# Ranking nanobody variants against a bacterial nucleoside-diphosphate kinase

The nanobody covers a patch of bacterial nucleoside-diphosphate kinase where hydrophobic helical side chains, bordered by charged ones, lie beside a pair of strands and their connecting loop.

Target: MTESILLIVKPDGMVKGLAGHVLRRFEETDLKLVGARLAKVTAQLAATHYHHLREKPFFEELINFITGKLYAGQDTVLAFAYTGEDAVRKARAIAGATNPEEADYRSIRGSFGRVTTKGVFENVVHVSSDAIEGEREIKLWFRPEEITTDLFPAVTSGGHSAWADPGGPKTRTGPWPEQNLLS

Starting nanobody: EVQLVESGGGLVQPGGSLTLSCAASGFTISSNAMAWYRQAPGKKRELVAGIYSGGSTWYMDSVKGRFTISRDNAKNSVYLQMNSLRAEDTAVYYCATSEYEEFIGFEYGQDLWGQGTLVTVSS

Here is the predicted structure of the unmutated complex.
Amino acid sequence: MTESILLIVKPDGMVKGLAGHVLRRFEETDLKLVGARLAKVTAQLAATHYHHLREKPFFEELINFITGKLYAGQDTVLAFAYTGEDAVRKARAIAGATNPEEADYRSIRGSFGRVTTKGVFENVVHVSSDAIEGEREIKLWFRPEEITTDLFPAVTSGGHSAWADPGGPKTRTGPWPEQNLLS
Amino acid sequence: EVQLVESGGGLVQPGGSLTLSCAASGFTISSNAMAWYRQAPGKKRELVAGIYSGGSTWYMDSVKGRFTISRDNAKNSVYLQMNSLRAEDTAVYYCATSEYEEFIGFEYGQDLWGQGTLVTVSS
Repeated sequence: MTESILLIVKPDGMVKGLAGHVLRRFEETDLKLVGARLAKVTAQLAATHYHHLREKPFFEELINFITGKLYAGQDTVLAFAYTGEDAVRKARAIAGATNPEEADYRSIRGSFGRVTTKGVFENVVHVSSDAIEGEREIKLWFRPEEITTDLFPAVTSGGHSAWADPGGPKTRTGPWPEQNLLS
Repeated sequence: EVQLVESGGGLVQPGGSLTLSCAASGFTISSNAMAWYRQAPGKKRELVAGIYSGGSTWYMDSVKGRFTISRDNAKNSVYLQMNSLRAEDTAVYYCATSEYEEFIGFEYGQDLWGQGTLVTVSS
């Protein structure tokens, strides 16, 4: 089954200079890179990305993490869109377990991640948890013209392109799967 | 009813040992991260030890080698074995859990807290 996923080098990965290492690992797969952008992570983008967590008490700290406030203000990240057969499983295997201490030593998180002296996971990357989240996340982080293939339906109005279904699959009415962040 | 209930606190002399227990009810702990926090008077609550769903553990520096966190999924319980206790270990100890183990180190990283058990280390 052909799937699409979002890959982000998070602020902890960016400040460590790991973007090239991350990209190199993904080039060892048969997944096709169809989008790449340097993105400024505003509080609004972060809150929309993690909207299913907005009621959790850690939400503000999570926003501070992904917007780079905890990493010298590194609010600029690399975002990639990949597509291919079984993309979710393949991408998550390359990333490794969410807990860097439990990740395969050859994975991104096993090679480059750590748990800080305060118990905070610095696990380098975000990878979409499933295909439904992959579609939603790509549509959030990319405009249609920033994707090199016809990945999802888009409409053109007034000389601008927009995703036909910008919120992702309309059949999801409950909370997004929270365990997809963990492995 | 979903809850965590701590037990095992008390008064102990410096150098002594205590075992704290935390029993979960209303949910199973096997897929959650479990943690012990503590709060001394006038101080912020701090993460002491964590045990993740995959079995790995984490400890704050001042307790490494003295404290051991463990879990018994069959009894739906988590424990903190505290050895070589010091005056600075005096605090209310809280059991906590999260489905989101990557956030266990955030100040507010836990979904559910117990009511706490007091540990006093005094001669």

All structures and outcomes here are predicted by a model, and none is measured. Numbering is sequential along each chain and follows no antibody scheme. Swaps are always in the binder, and each mutant is built on and compared with the reference, the best design so far.

## 1. E101R+F103L

In CDR3, E101 sits near the like-charged target E102, while F103 rests against target L53, F58 and L62. What does E101R+F103L do?

Prediction: The mutant ranks far worse and has no reliable pose. Losing the aromatic ring may outweigh any relief of repulsion, but the swaps cannot be judged separately.

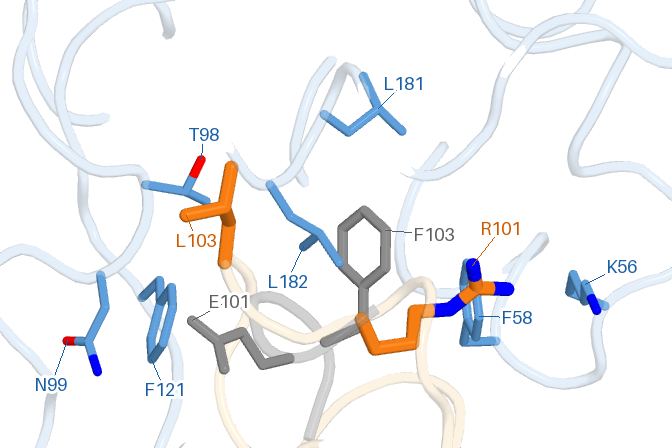
E101R+F103L is overlaid on the reference pose, old side chains gray and new ones orange, with target residues including F58, T98 and F121 in blue. Here and below, any dashes link polar atoms that lie close in one sampled model; the text follows the consensus of the predictions, so the two can differ.

## 2. W58D

W58 in CDR2 lies against target V115, T117, K118 and G119 and hydrogen-bonds to the backbone of target T116. How does W58D fare?

Prediction: It is predicted to bind far more weakly, and its placement is uncertain. Aspartate is probably too small and polar to replace the broad indole ring.

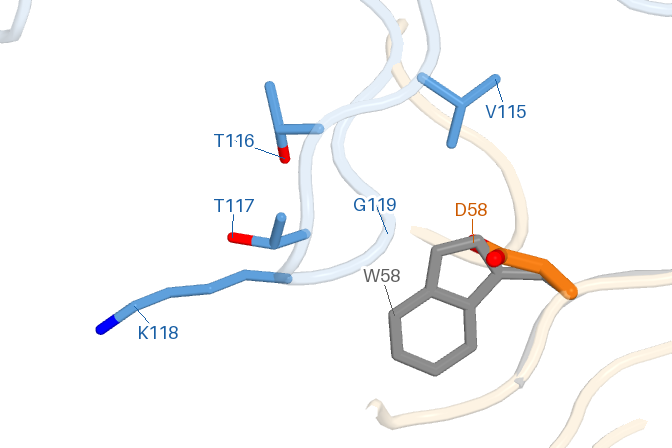
W58D is overlaid on the reference pose beside target V115 through G119.

## 3. Y52E+W58H

Y52 in CDR2 contacts target F121, next to the strand and loop that binder W58 covers. What follows from Y52E+W58H?

Prediction: The pair is predicted to destabilize the complex greatly, and no dependable pose emerges. Replacing both large rings likely costs hydrophobic contact, though either swap could be responsible.

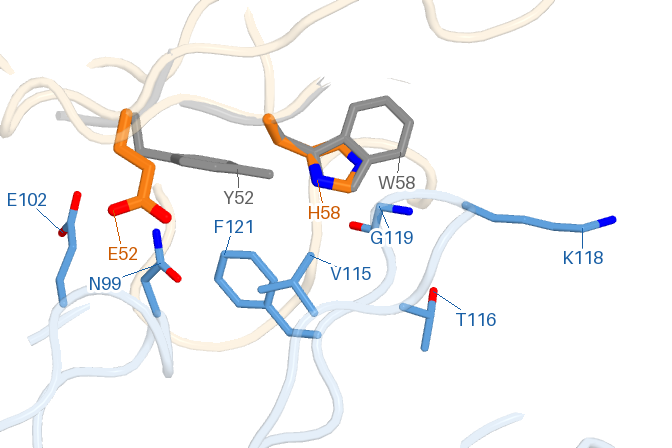
Y52E+W58H is superimposed on the reference pose near target V115, K118 and F121.

## 4. G55K

G55 in CDR2 only grazes target E102. How does G55K compare?

Prediction: It ranks far worse, with no clear binding geometry. Despite the nearby acid, this position may need glycine's backbone freedom or lack room for lysine.

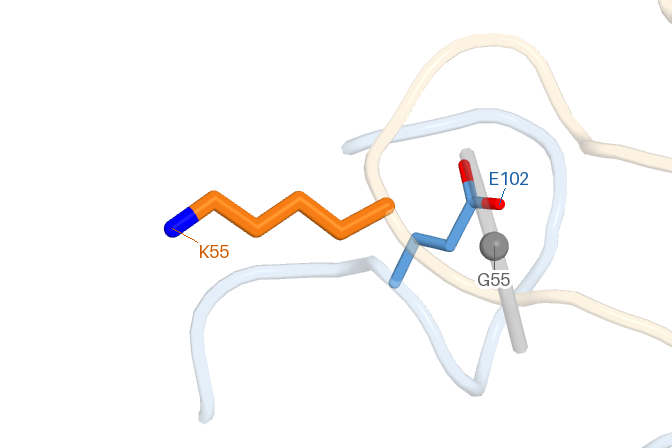
G55K is shown with target E102.

## 5. S98A+F103Y

In CDR3, S98 makes no consistent target contact, while F103 meets target L53, F58 and L62. What is the effect of S98A+F103Y?

Prediction: Binding is predicted to be far weaker, and the pose is unresolved. Removing one hydroxyl and adding another might disturb CDR3, but neither swap can be singled out.

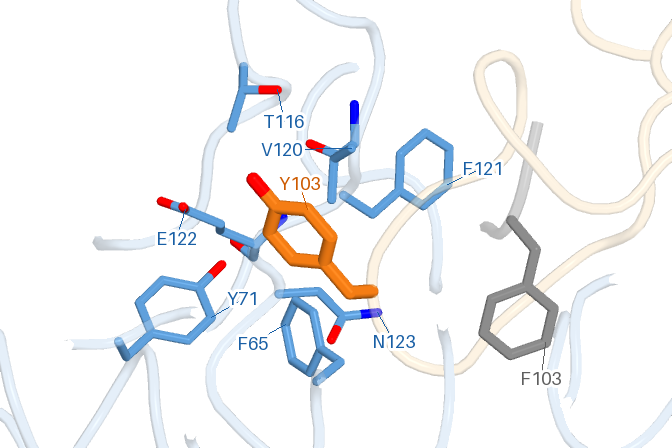
F103Y is overlaid on the reference pose with target F65, V120 and F121.

## 6. Y52R

The ring of binder Y52 leans on target F121. Where does Y52R rank?

Prediction: It ranks far worse and cannot be placed with confidence. A flexible, charged side chain is probably a poor partner for that phenylalanine.

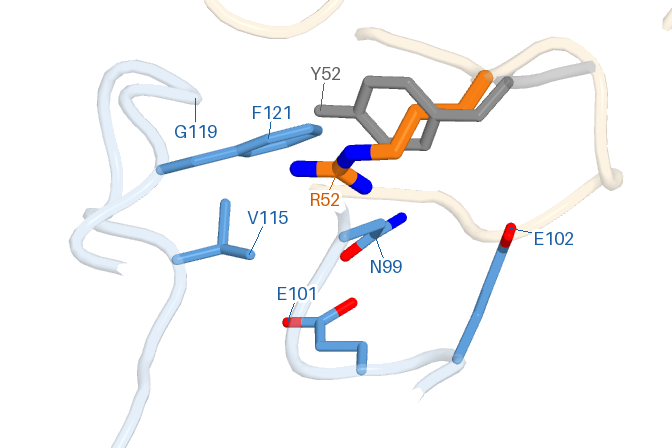
Y52R appears with target N99, E102 and F121.

## 7. Y108N

Y108 in CDR3 touches target P57, and its backbone hydrogen-bonds to that of target F58. What does Y108N do?

Prediction: The mutant ranks better and becomes the reference. N108 still touches target P57, but its backbone now bonds to target E61 instead of F58. The ring seems dispensable, and asparagine may help the loop settle against the helix.

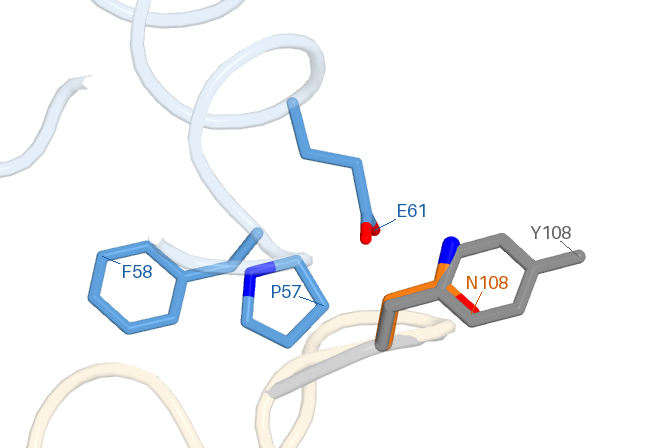
Y108N is shown with target P57, F58 and E61.

## 8. G105L

G105 in CDR3 brushes target K118, G119 and V120. How does G105L fare?

Prediction: The swap is predicted to destabilize the complex severely, leaving no trustworthy pose. Leucine may crowd the target loop or prevent a bend that glycine allows.

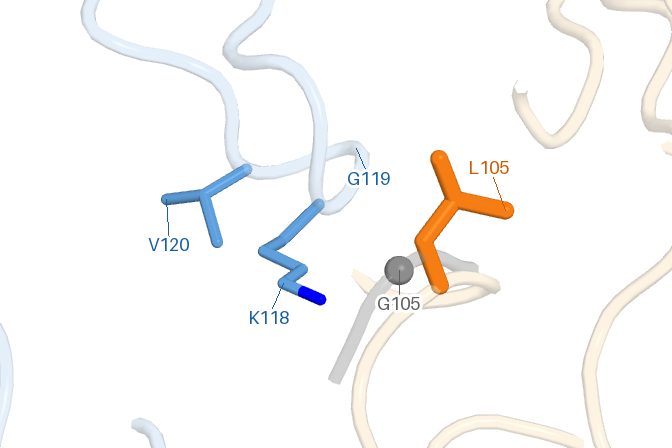
G105L appears beside target K118, G119 and V120.

## 9. Y100I

Y100 in CDR3 nestles against target L53, K56 and F58. What follows from Y100I?

Prediction: This mutant is predicted to bind far more weakly, with its contacts undefined. Hydrophobicity alone seems insufficient, since branched isoleucine lacks tyrosine's reach and flat face.

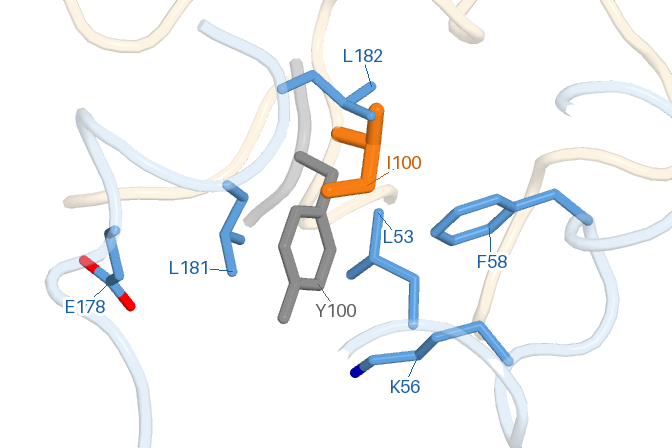
Y100I is drawn with target residues including L53, K56 and F58.

## 10. Y52W+F106R

Binder Y52 contacts target F121, and F106 in CDR3 sits among target E61, L62, F65 and V120. How does Y52W+F106R compare?

Prediction: It ranks far worse and lacks a settled pose. Placing a charge in a mostly hydrophobic site is a plausible cause, although the bulkier tryptophan could also contribute.

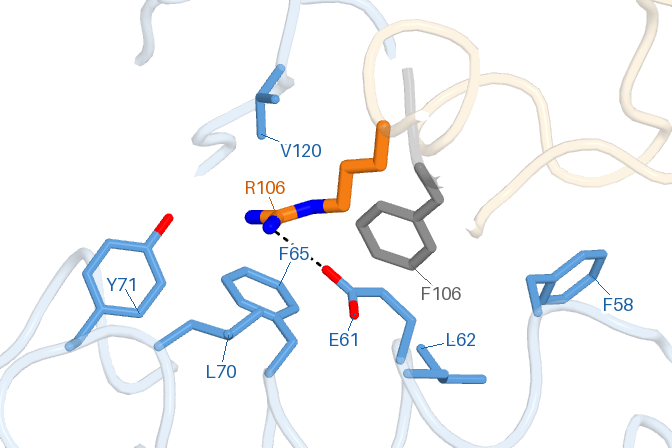
F106R is shown among target E61, L62, F65 and V120.

## 11. W58D

With Y108N in place, binder W58 still covers target V115 and T117 through G119 and bonds to the backbone of target T116. What does W58D do in this background?

Prediction: Again it ranks far worse, without a reliable pose. The CDR3 change apparently cannot make up for losing the indole in CDR2.

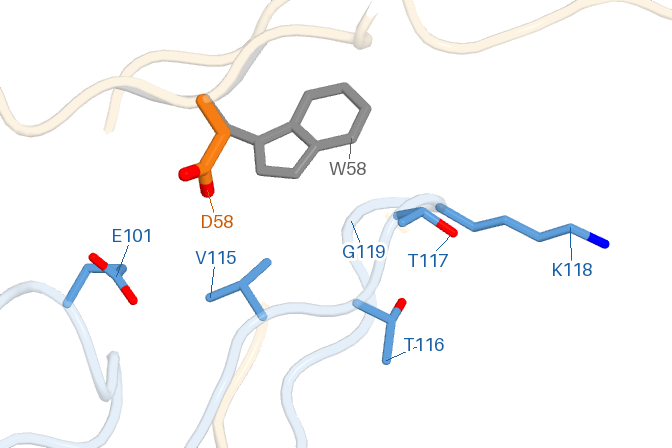
W58D is superimposed on the reference pose with target E101 and V115 through G119.

## 12. I29V+F103Y

I29 in CDR1 has no lasting target contact, and binder F103 now touches target F58 and L62. What is the effect of I29V+F103Y?

Prediction: The mutant is predicted to bind more tightly, and both swaps enter the reference. V29 stays off the interface and Y103 keeps the same partners, so the contacts do not explain the gain. Tyrosine evidently can fit, which suggests that mutant 5 suffered from S98A or from its different background.

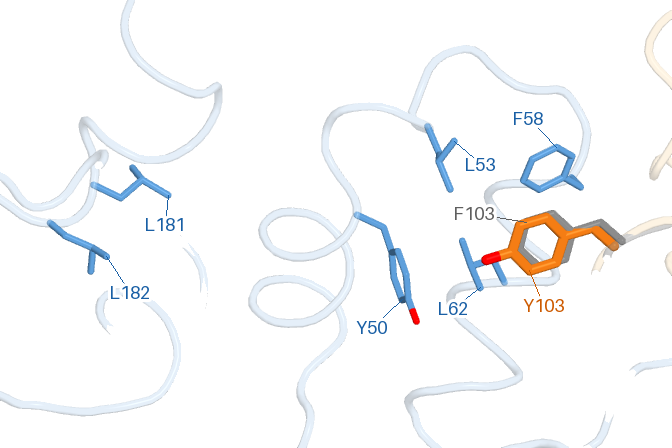
F103Y appears with target Y50, L53, F58 and L62.

## 13. S56G+D111E

S56 in CDR2 hydrogen-bonds to target N99 and E102, also meeting the latter through packing and a backbone bond. D111 in CDR3 forms a salt bridge with target K56. Where does S56G+D111E rank?

Prediction: It ranks better and is the new reference. E111 keeps the salt bridge and also lies against target K56, while G56 only skims target E102. Binder W58 loses contact with target V115, and binder F106 with target F58. Glutamate's reach or glycine's flexibility may outweigh these losses, but neither is tested alone.

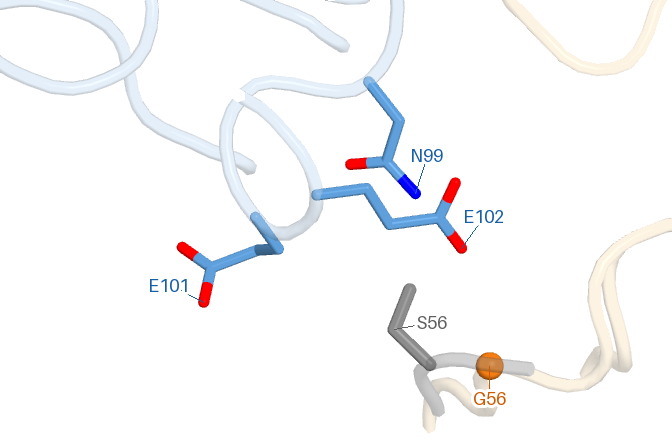
S56G is shown with target N99, E101 and E102.

## 14. G105Q

Binder G105 makes only glancing contact with target K118, G119 and V120. How does G105Q fare?

Prediction: Far weaker binding is predicted, and no clear pose emerges. Polar glutamine does as poorly as nonpolar leucine, pointing to limited space or backbone geometry as the likely constraint.

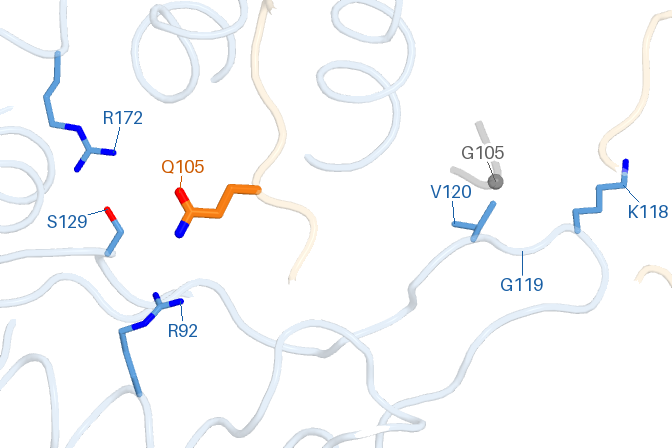
G105Q is overlaid on the reference pose near target K118, G119 and V120.

## 15. Q110P

Q110 in CDR3 lightly touches target P57. What does Q110P do?

Prediction: The swap is predicted to stabilize the complex and joins the reference. P110 remains just as peripheral. Elsewhere, binder G56 gains a backbone hydrogen bond to target E102, binder W58 regains target V115, and binder N108 loses target P57. Proline may act indirectly by restraining the loop.

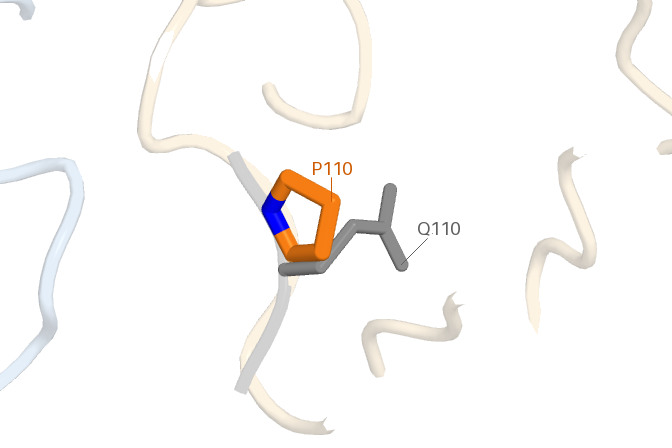
Q110P is shown with no target residue near enough to draw.

## 16. E107G

E107 in CDR3 makes a backbone hydrogen bond to target E61, with their negative side chains close together. What follows from E107G?

Prediction: The mutant ranks far worse, and its placement is uncertain. Glycine removes the repulsion but may loosen the backbone that positions binder F106 and supplies the hydrogen bond.

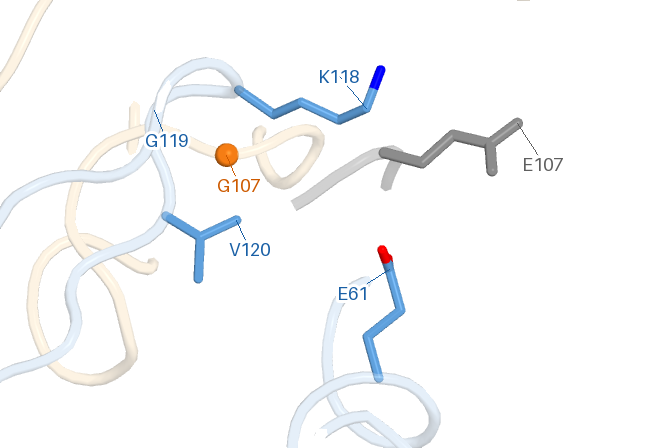
E107G is superimposed on the reference pose with target E61 and K118 through V120.

## What this target wants from a binder

The best design carries I29V+S56G+F103Y+Y108N+Q110P+D111E. It ranks far better than the start, and its interface is predicted with confidence.

Final nanobody: EVQLVESGGGLVQPGGSLTLSCAASGFTVSSNAMAWYRQAPGKKRELVAGIYSGGGTWYMDSVKGRFTISRDNAKNSVYLQMNSLRAEDTAVYYCATSEYEEYIGFENGPELWGQGTLVTVSS

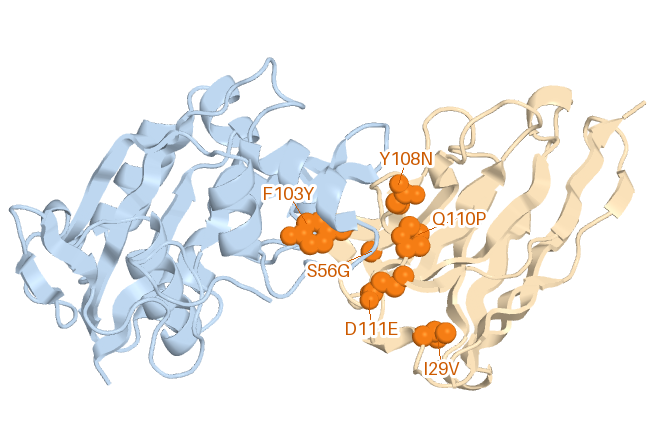
The final complex shows the target in pale blue, the binder in pale orange and the side chains that differ from the start as orange spheres.

The predictions favor aromatic side chains on both parts of the site. In CDR2, Y52 meets target F121, and W58 covers the stretch from target V115 to G119. In CDR3, Y100, tyrosine or phenylalanine at 103, and F106 cover the hydrophobic surface around target L53, F58, L62 and F65. Single swaps support the rings at binder positions 52, 58 and 100, while the case for 103 and 106 rests on contacts and paired swaps.

At the edges, the favored design pairs an acid at binder position 111 with target K56, and offers backbone hydrogen bonds from binder E107 and N108 to target E61. Asparagine at 108 and proline at 110 each improve the ranking, possibly by shaping CDR3.

The predictions argue against trading the binder's central rings for charged or smaller side chains, replacing its G55 or G105 with bulky residues, or putting glycine at its position 107. Even a residue with little target contact can matter greatly to the modelled complex.